Changing a nanobody against a DUF4398 domain-containing protein

The surface this nanobody comes to cover is built mostly of helices, with a few loop residues among them. It belongs to a DUF4398 domain-containing protein from Pseudomonadota.

Target: MKNSPVLMMWLTLLCASVQAADMDAFFANAKNEKGFAASTAAGQVVAGRQRIMAACAEAKTKNPAADCACVERELGQVSDRTFYYESVLAYQAYREKVEALEADDQARYAQLKQQHAQRLSLSRRLETACGKF

Starting nanobody: QVQLQESGGGLVQAGGSLRLSCAASGSTQFIVSMGWYRQAPGKEREFVAGISFRGRTNYADSVKGRFTISRDNDTVYLQMNSLKPEDTAVYYCAARQPLFGLADRLNYYWGQGTQVTVSS

Here is the predicted structure of the unmutated complex.
């Protein structure tokens, strides 16, 4: 039986836990490779890493238990390709949730929250290894 | 990464109008909202008006009906009508985007501010 585009899209999202294959598919799209190269050349990847460290330093002024040395070490083990990929996904996830909220679509909002929480993400990696900041 | 440049501030009599502008440049493709905040001497910075990437607007109660926020590409405007001496402050443009790699955190970029002075 052929699924509707909407049903197929939901099934694809449920399989999104295969993050390595998703990243390979992401970069197989030439537009995303070009975006990565352009962001790297513009210094945006480096600046993005620096902003995470600045956010941790700011949080540490209110919570001295924040472990920014751990965050820096864990970020250093993340490739620029993975960092860029996670950043684009974070942006897309944010936009999708805002769109659902602005449309007052509570069911879609709850589903998007669950799907995004199930993906392996940089924020979950940092929190698991280093705690919250 | 993102630079914000405000303009349009100045001195105006109570009941008058001003139009503030804020041009965003740099890595603007990830901005999810822009807005205006203000800070009067000795007070904390407070929200004035915001506009999302979809065009949804929000206003502080103290300015509703008098101020209008709008956007044209990467430039936002604040039309301020029926100005009161209480509106005297430095007005800051702000832009928000998700912190790179962290979906649940927002990063703010701030302009240098523009002075608005409303005399009685």
């Amino acid at each position: 039986m052929k699924n509707s585009p909407v049903l197929m899209m939901w099934l694809t999202l449920l399989c999104a836990s295969v993050q390595a294959a998703d990243m390979d598919a992401f970069f197989a799209n030439a537009k995303n490779e070009k975006g990565f190269a352009a962001s790297t050349a513009a210094g945006q990847v480096v600046a993005g890493r620096q902003r995470i460290m600045a956010a941790c330093a700011e949080a540490k002024t209110k919570n001295p238990a924040a472990d920014c040395a751990c965050v820096e070490r864990e970020l250093g083990q993340v490739s620029d390709r993975t960092f860029y990929y996670e950043s684009v996904l974070a942006y897309q996830a944010y936009r999708e949730k805002v769109e659902a909220l602005e449309a007052d679509d509570q069911a879609r909002y709850a589903q998007l929250k669950q799907q995004h929480a199930q993906r392996l993400s940089l924020s979950r990696r940092l929190e698991t290894a280093c705690g919250k900041f | 990464q993102v630079q914000l440049q405000e303009s349009g501030g100045g001195l105006v009599q109570a009941g008058g109008s001003l139009r503030l502008s804020c041009a965003a440049s740099g890595s603007t493709q990830f901005i999810v909202s822009m807005g205006w905040y203000r800070q009067a001497p000795g007070k904390e910075r407070e929200f004035v008006a915001g506009i999302s990437f979809r065009g949804r607007t929000n206003y502080a109660d103290s300015v509703k009906g008098r101020f209008t926020i709008s956007r044209d590409n990467d430039t936002v405007y604040l039309q301020m009508n029926s100005l009161k001496p209480e509106d005297t402050a430095v007005y800051y443009c702000a832009a928000r985007q998700p912190l790179f790699g962290l979906a649940d955190r927002l990063n703010y970029y701030w302009g240098q501010g523009t002075q608005v002075t409303v005399s009685s």

All structures and binding effects here are computed from modelled interfaces, and none is measured. Numbering runs sequentially along each chain rather than by an antibody scheme. Every swap is in the binder, and each candidate is compared with the baseline, the best design so far. The first baseline is the starting nanobody, which has no reliable placement on the target.

1. After F to A at position 30 in CDR1, how well does this binder bind? Result: Less well than before, by prediction. Alanine removes the aromatic ring, but neither version docks convincingly, so contacts cannot explain the loss. The baseline stands.

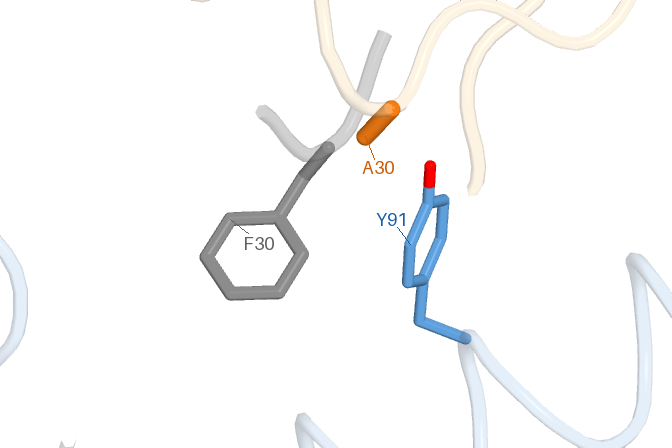
F to A at position 30 near target Y91, with the old side chain gray, the new one orange and target residues blue. The close-ups each come from a single predicted structure, whose polar contacts are dashed; the text counts only contacts that most of the models share.

2. Are F to L at position 53 in CDR2 and L to I at position 102 in CDR3 together expected to enhance or reduce affinity? Result: They are expected to reduce it. Both sites stay hydrophobic while changing shape. The pose remains uncertain and offers no explanation, and both swaps are dropped.

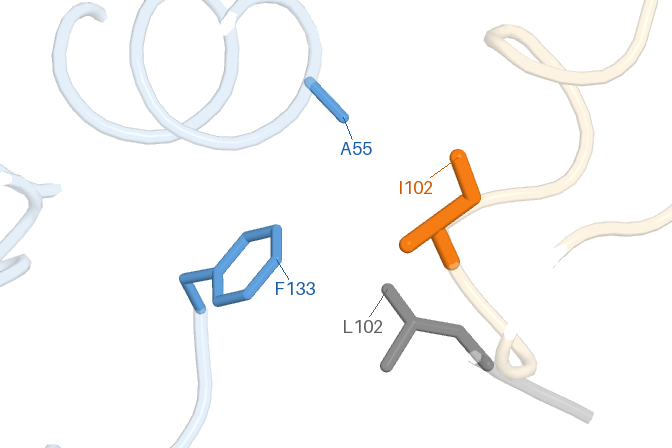
L to I at position 102 with target A55 and F133, the old binder laid onto the new pose.

3. If F to Y at position 30 and L to K at position 99 in CDR3 were the only differences, would binding remain the same? Result: No, it is predicted to decrease. The swaps add a hydroxyl and a positive charge, but without a trustworthy pose neither can be blamed. The baseline is unchanged.

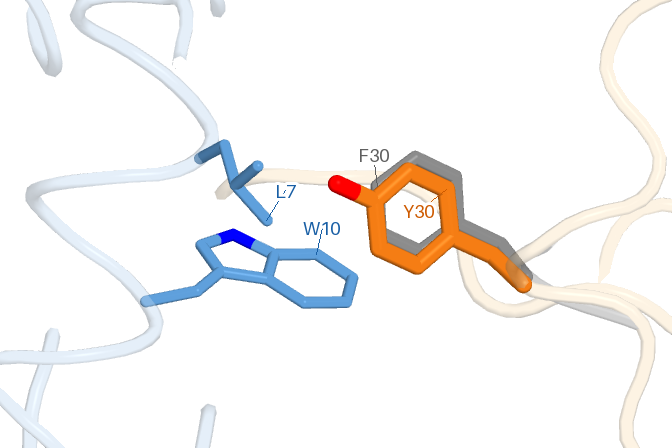
F to Y at position 30 with target L7 and W10, the old binder laid onto the new pose.

4. After S to N at position 52 in CDR2, how well does this binder bind? Result: Far better than before, in the model. A well-defined pose appears, with N52 hydrogen bonding to target E102. Asparagine reaches farther than serine, and its amide may help anchor the loop to that carboxylate. This candidate becomes the baseline.

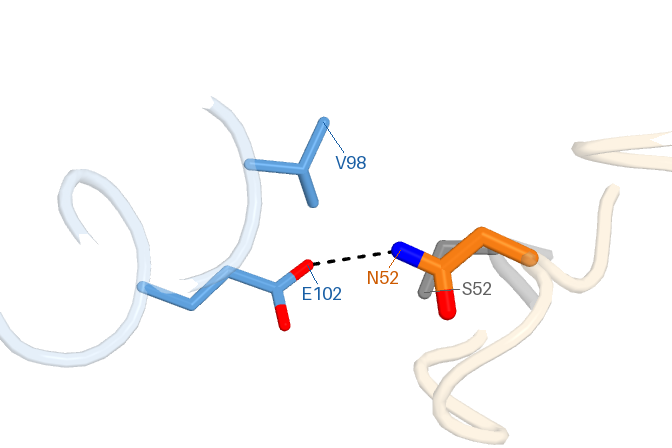
S to N at position 52 with target V98 and E102.

5. Is pairing L to H at position 99 with R to A at position 105 in CDR3 expected to enhance or reduce affinity? Result: It is expected to reduce it greatly. In the baseline, L99 rests against target R51 and I52, while R105 lies against target F133 and hydrogen bonds to its backbone. The candidate has no dependable pose. Either swap could be responsible, and neither is kept.

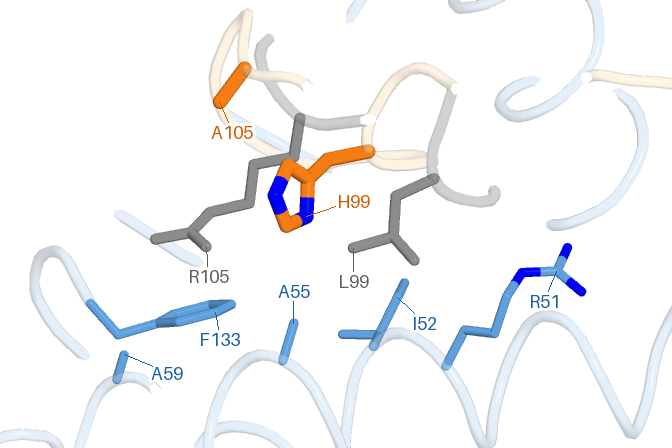
L to H at position 99 and R to A at position 105, with target R51, I52, A55, A59 and F133.

6. If F to L at position 30 and R to P at position 105 were the only differences, would binding remain the same? Result: No, a large decrease is predicted, and the pose again becomes uncertain. Leucine replaces a ring that nestles among target Y84, V88 and Y91. Proline cannot donate arginine's hydrogen bond to target F133, and it restricts the loop. Both changes plausibly hurt, and the baseline holds.

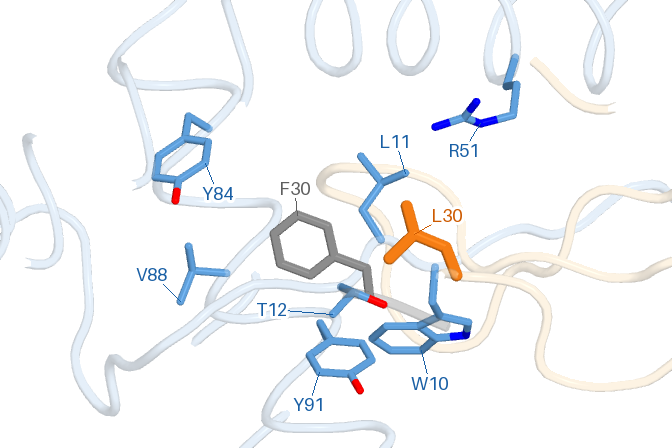
F to L at position 30 with target W10, L11, T12, R51, Y84, V88 and Y91.

7. After F to V at position 100 and A to R at position 103, both in CDR3, how well does this binder bind? Result: Better than before, by prediction. V100 keeps phenylalanine's contacts with target F83 and S87, trading G48 for E86. A103 touches target A90, whereas R103 reaches target A117 and L120, though near the like-charged K132. Binder G101 loses a backbone hydrogen bond to target S87, and binder L102 leaves target S123. The loop may fit better overall, but neither swap is tested alone. Both enter the baseline.

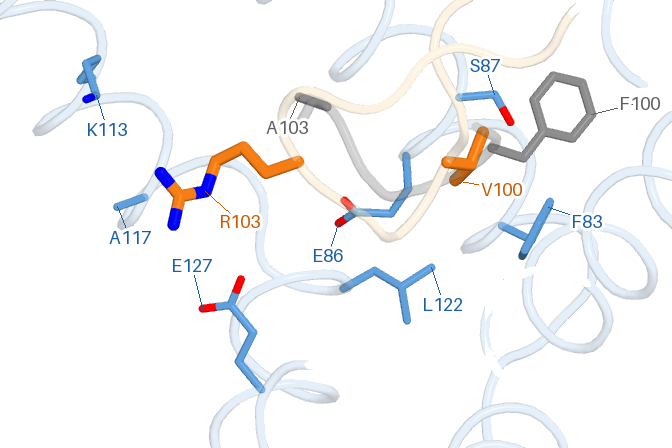
F to V at position 100 and A to R at position 103, with target F83, E86, S87, K113, A117, L122 and E127.

8. Is I to M at position 31 in CDR1 expected to enhance or reduce affinity? Result: It is expected to do neither. Both side chains only graze target Y91, which suggests this position contributes little. The baseline keeps isoleucine.

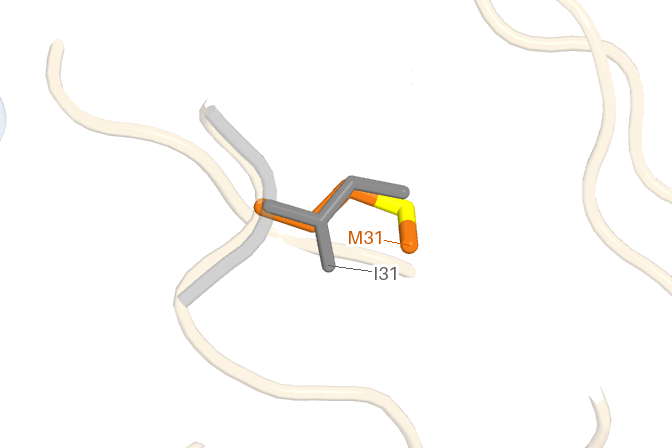
I to M at position 31, with no target residue close enough to draw.

9. If N to H at position 107 in CDR3 were the only difference, would binding remain the same? Result: No, it is predicted to increase. Asparagine simply touches target R51, while histidine keeps that contact and adds a hydrogen bond. An unprotonated ring nitrogen can accept a bond from arginine, which may explain the gain. H107 joins the baseline.

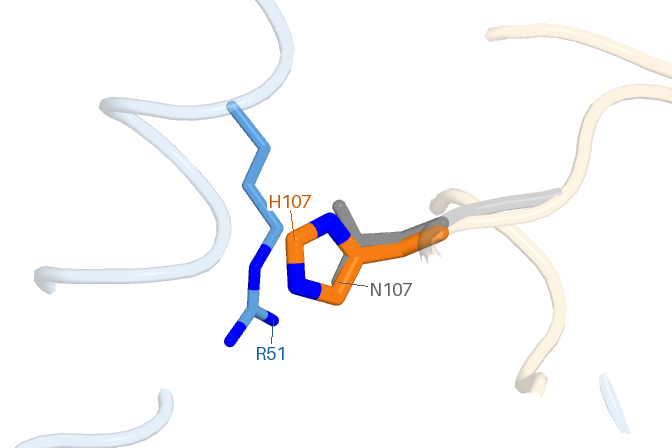
N to H at position 107 with target R51.

10. After F to Y at position 30 and R to I at position 54 in CDR2, how well does this binder bind? Result: Less well than before, in the model. Y30 hydrogen bonds to target Y84 and still meets Y91, but gives up phenylalanine's contacts with S87 and V88. I54 touches target V98, E99 and E102 without arginine's salt bridges to the two glutamates. Elsewhere, binder R56 gains a salt bridge to target E102, the backbone of binder Q29 bonds to target Y91, and binder P98 shifts from target A90 to Y91. Binder H107 loses its bond to target R51. The gains apparently fail to cover the losses, and the baseline stays.

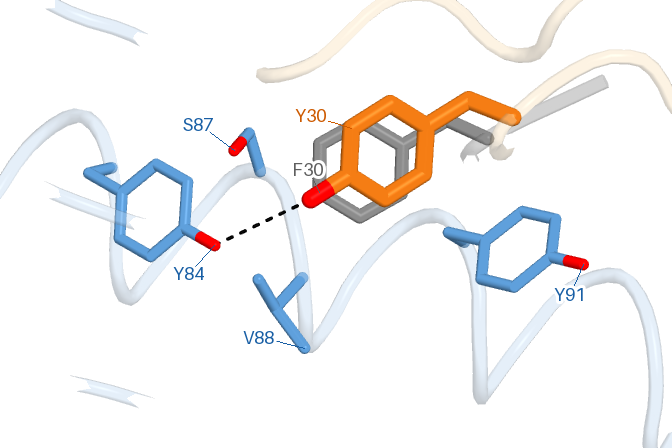
F to Y at position 30 with target Y84, S87, V88 and Y91.

11. Is R to A at position 96 in CDR3 expected to enhance or reduce affinity? Result: Neither effect is expected. Arginine only brushes target Y94 and alanine makes no lasting contact, so little seems to be at stake. The swap is not kept.

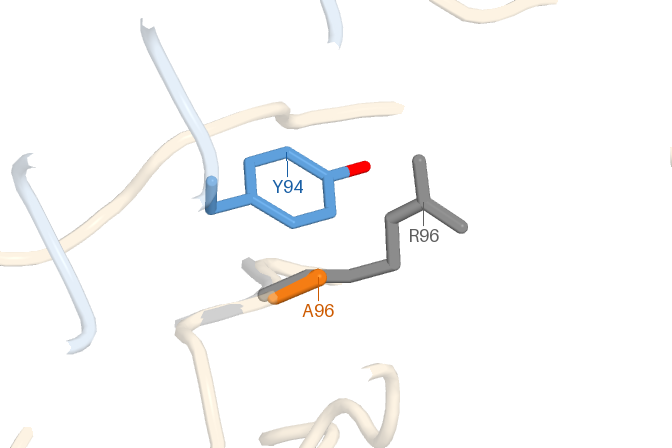
R to A at position 96 with target Y94.

12. If S to K at position 27 in CDR1 and R to K at position 54 were the only differences, would binding remain the same? Result: Yes, it is predicted to stay about the same. S27 touches target Q44, and K27 adds contacts with target A38 and A42 and a backbone hydrogen bond to Q44. K54 still touches target E99 but loses the salt bridges to E99 and E102. The effects may cancel, or both may be small. Neither swap carries forward.

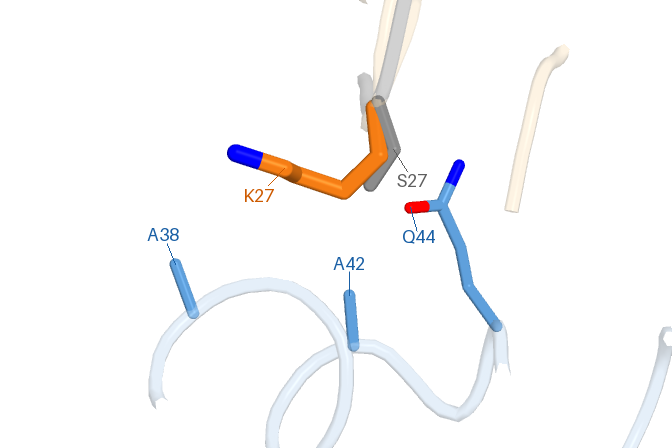
S to K at position 27 with target A38, A42 and Q44.

13. After R to V at position 56 in CDR2 and R to M at position 105, how well does this binder bind? Result: Less well than before, by prediction. Valine preserves the contact with target E102, though without a positive charge. Methionine loses the hydrogen bond to the backbone of target F133 and finds no stable partner, while binder H107 loses its bond to target R51. Every candidate lacking R105 fares worse, suggesting it matters, but each carries a second swap. The baseline remains.

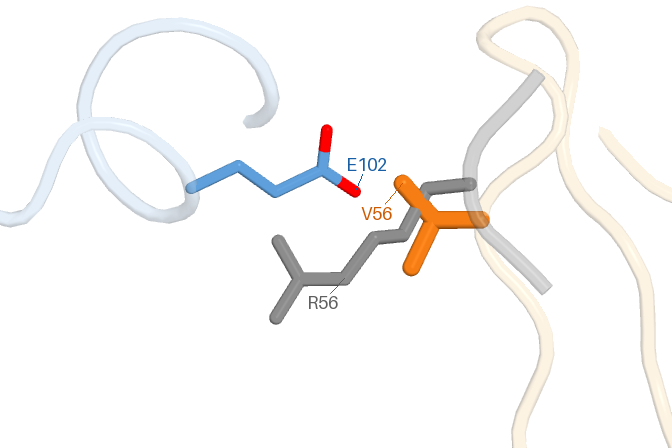
R to V at position 56 with target E102.

14. Is D to G at position 104 in CDR3 expected to enhance or reduce affinity? Result: It is expected to do neither. The salt bridge to target K97 gives way to a glancing contact, while binder R103 gains contact with target H116. The bridge may be worth little, or the new contact may compensate. The baseline keeps aspartate.

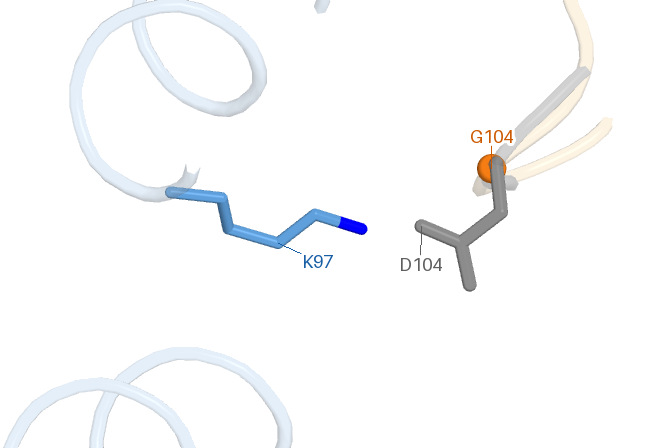
D to G at position 104 with target K97.

15. If F to I at position 30 were the only difference, would binding remain the same? Result: No, it is predicted to decrease. Phenylalanine lies against target Y84, S87, V88 and Y91, whereas isoleucine scarcely reaches Y91. Hydrophobicity alone seems insufficient, and the broad, flat ring probably fills this patch better. F30 stays.

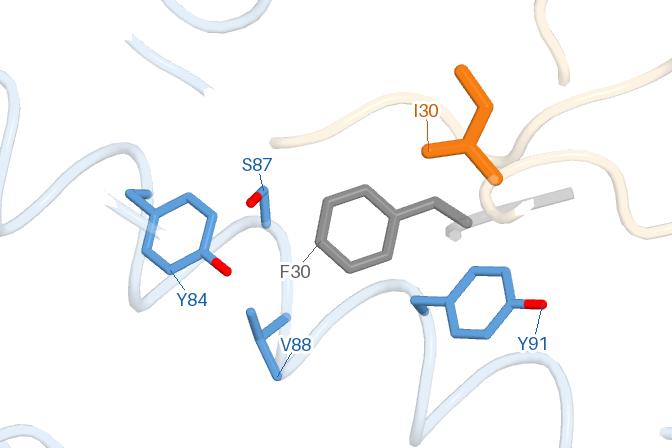
F to I at position 30 with target Y84, S87, V88 and Y91.

16. After Q to E at position 97 in CDR3 and L to I at position 99, how well does this binder bind? Result: Better than before, in the model. Glutamine only skims target R51, but glutamate forms a salt bridge with it. I99 lightly touches target R51 and I52 where leucine rests firmly on R51, and binder L102 gains contact with target I52. The charge pairing is a plausible cause, though it is not isolated. Both swaps are kept.

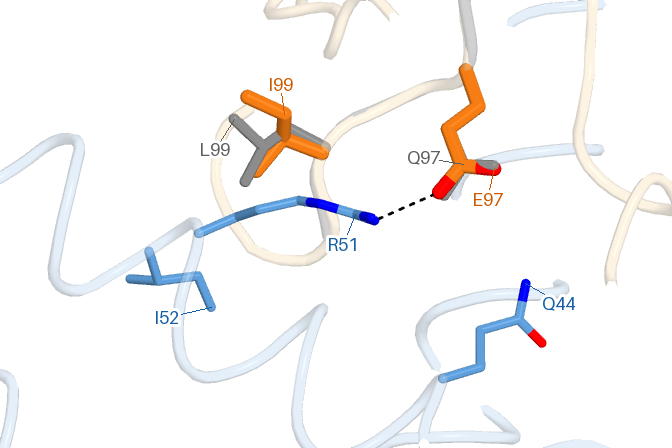
Q to E at position 97 and L to I at position 99, with target Q44, R51 and I52.

That candidate is the best overall, with a confidently modelled interface and predicted binding far better than the start's. It carries N52, E97, I99, V100, R103 and H107.

Final nanobody: QVQLQESGGGLVQAGGSLRLSCAASGSTQFIVSMGWYRQAPGKEREFVAGINFRGRTNYADSVKGRFTISRDNDTVYLQMNSLKPEDTAVYYCAAREPIVGLRDRLHYYWGQGTQVTVSS

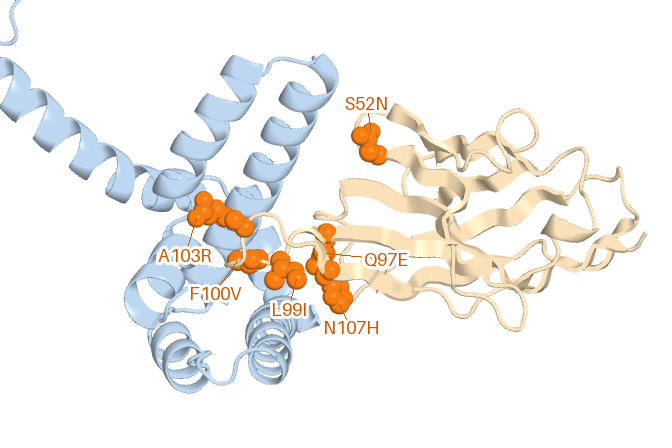
The whole final complex, with the target pale blue, the binder pale orange and the side chains that differ from the start as orange spheres.

The predictions favor phenylalanine at binder position 30, against target Y84, S87, V88 and Y91. They favor hydrogen bond donors and positive charge facing target E99 and E102, supplied by binder N52 and R54. Around target R51 they favor acidic or hydrogen-bonding partners, namely binder E97 and H107, although in the final model H107 only touches R51 while binder Q1 and Y109 hydrogen bond to it.

On evidence from paired swaps, they also favor a compact hydrophobic residue at binder position 100 beside target F83, arginine at 103, which ends up salt bridged to target E127, and arginine at 105 for the backbone of target F133. Binder positions 31, 96 and 104 appear tolerant of the swaps tried. The changes to avoid, by these predictions, are shrinking F30 and, less certainly, giving it a hydroxyl or replacing R105 with a side chain that cannot donate a hydrogen bond.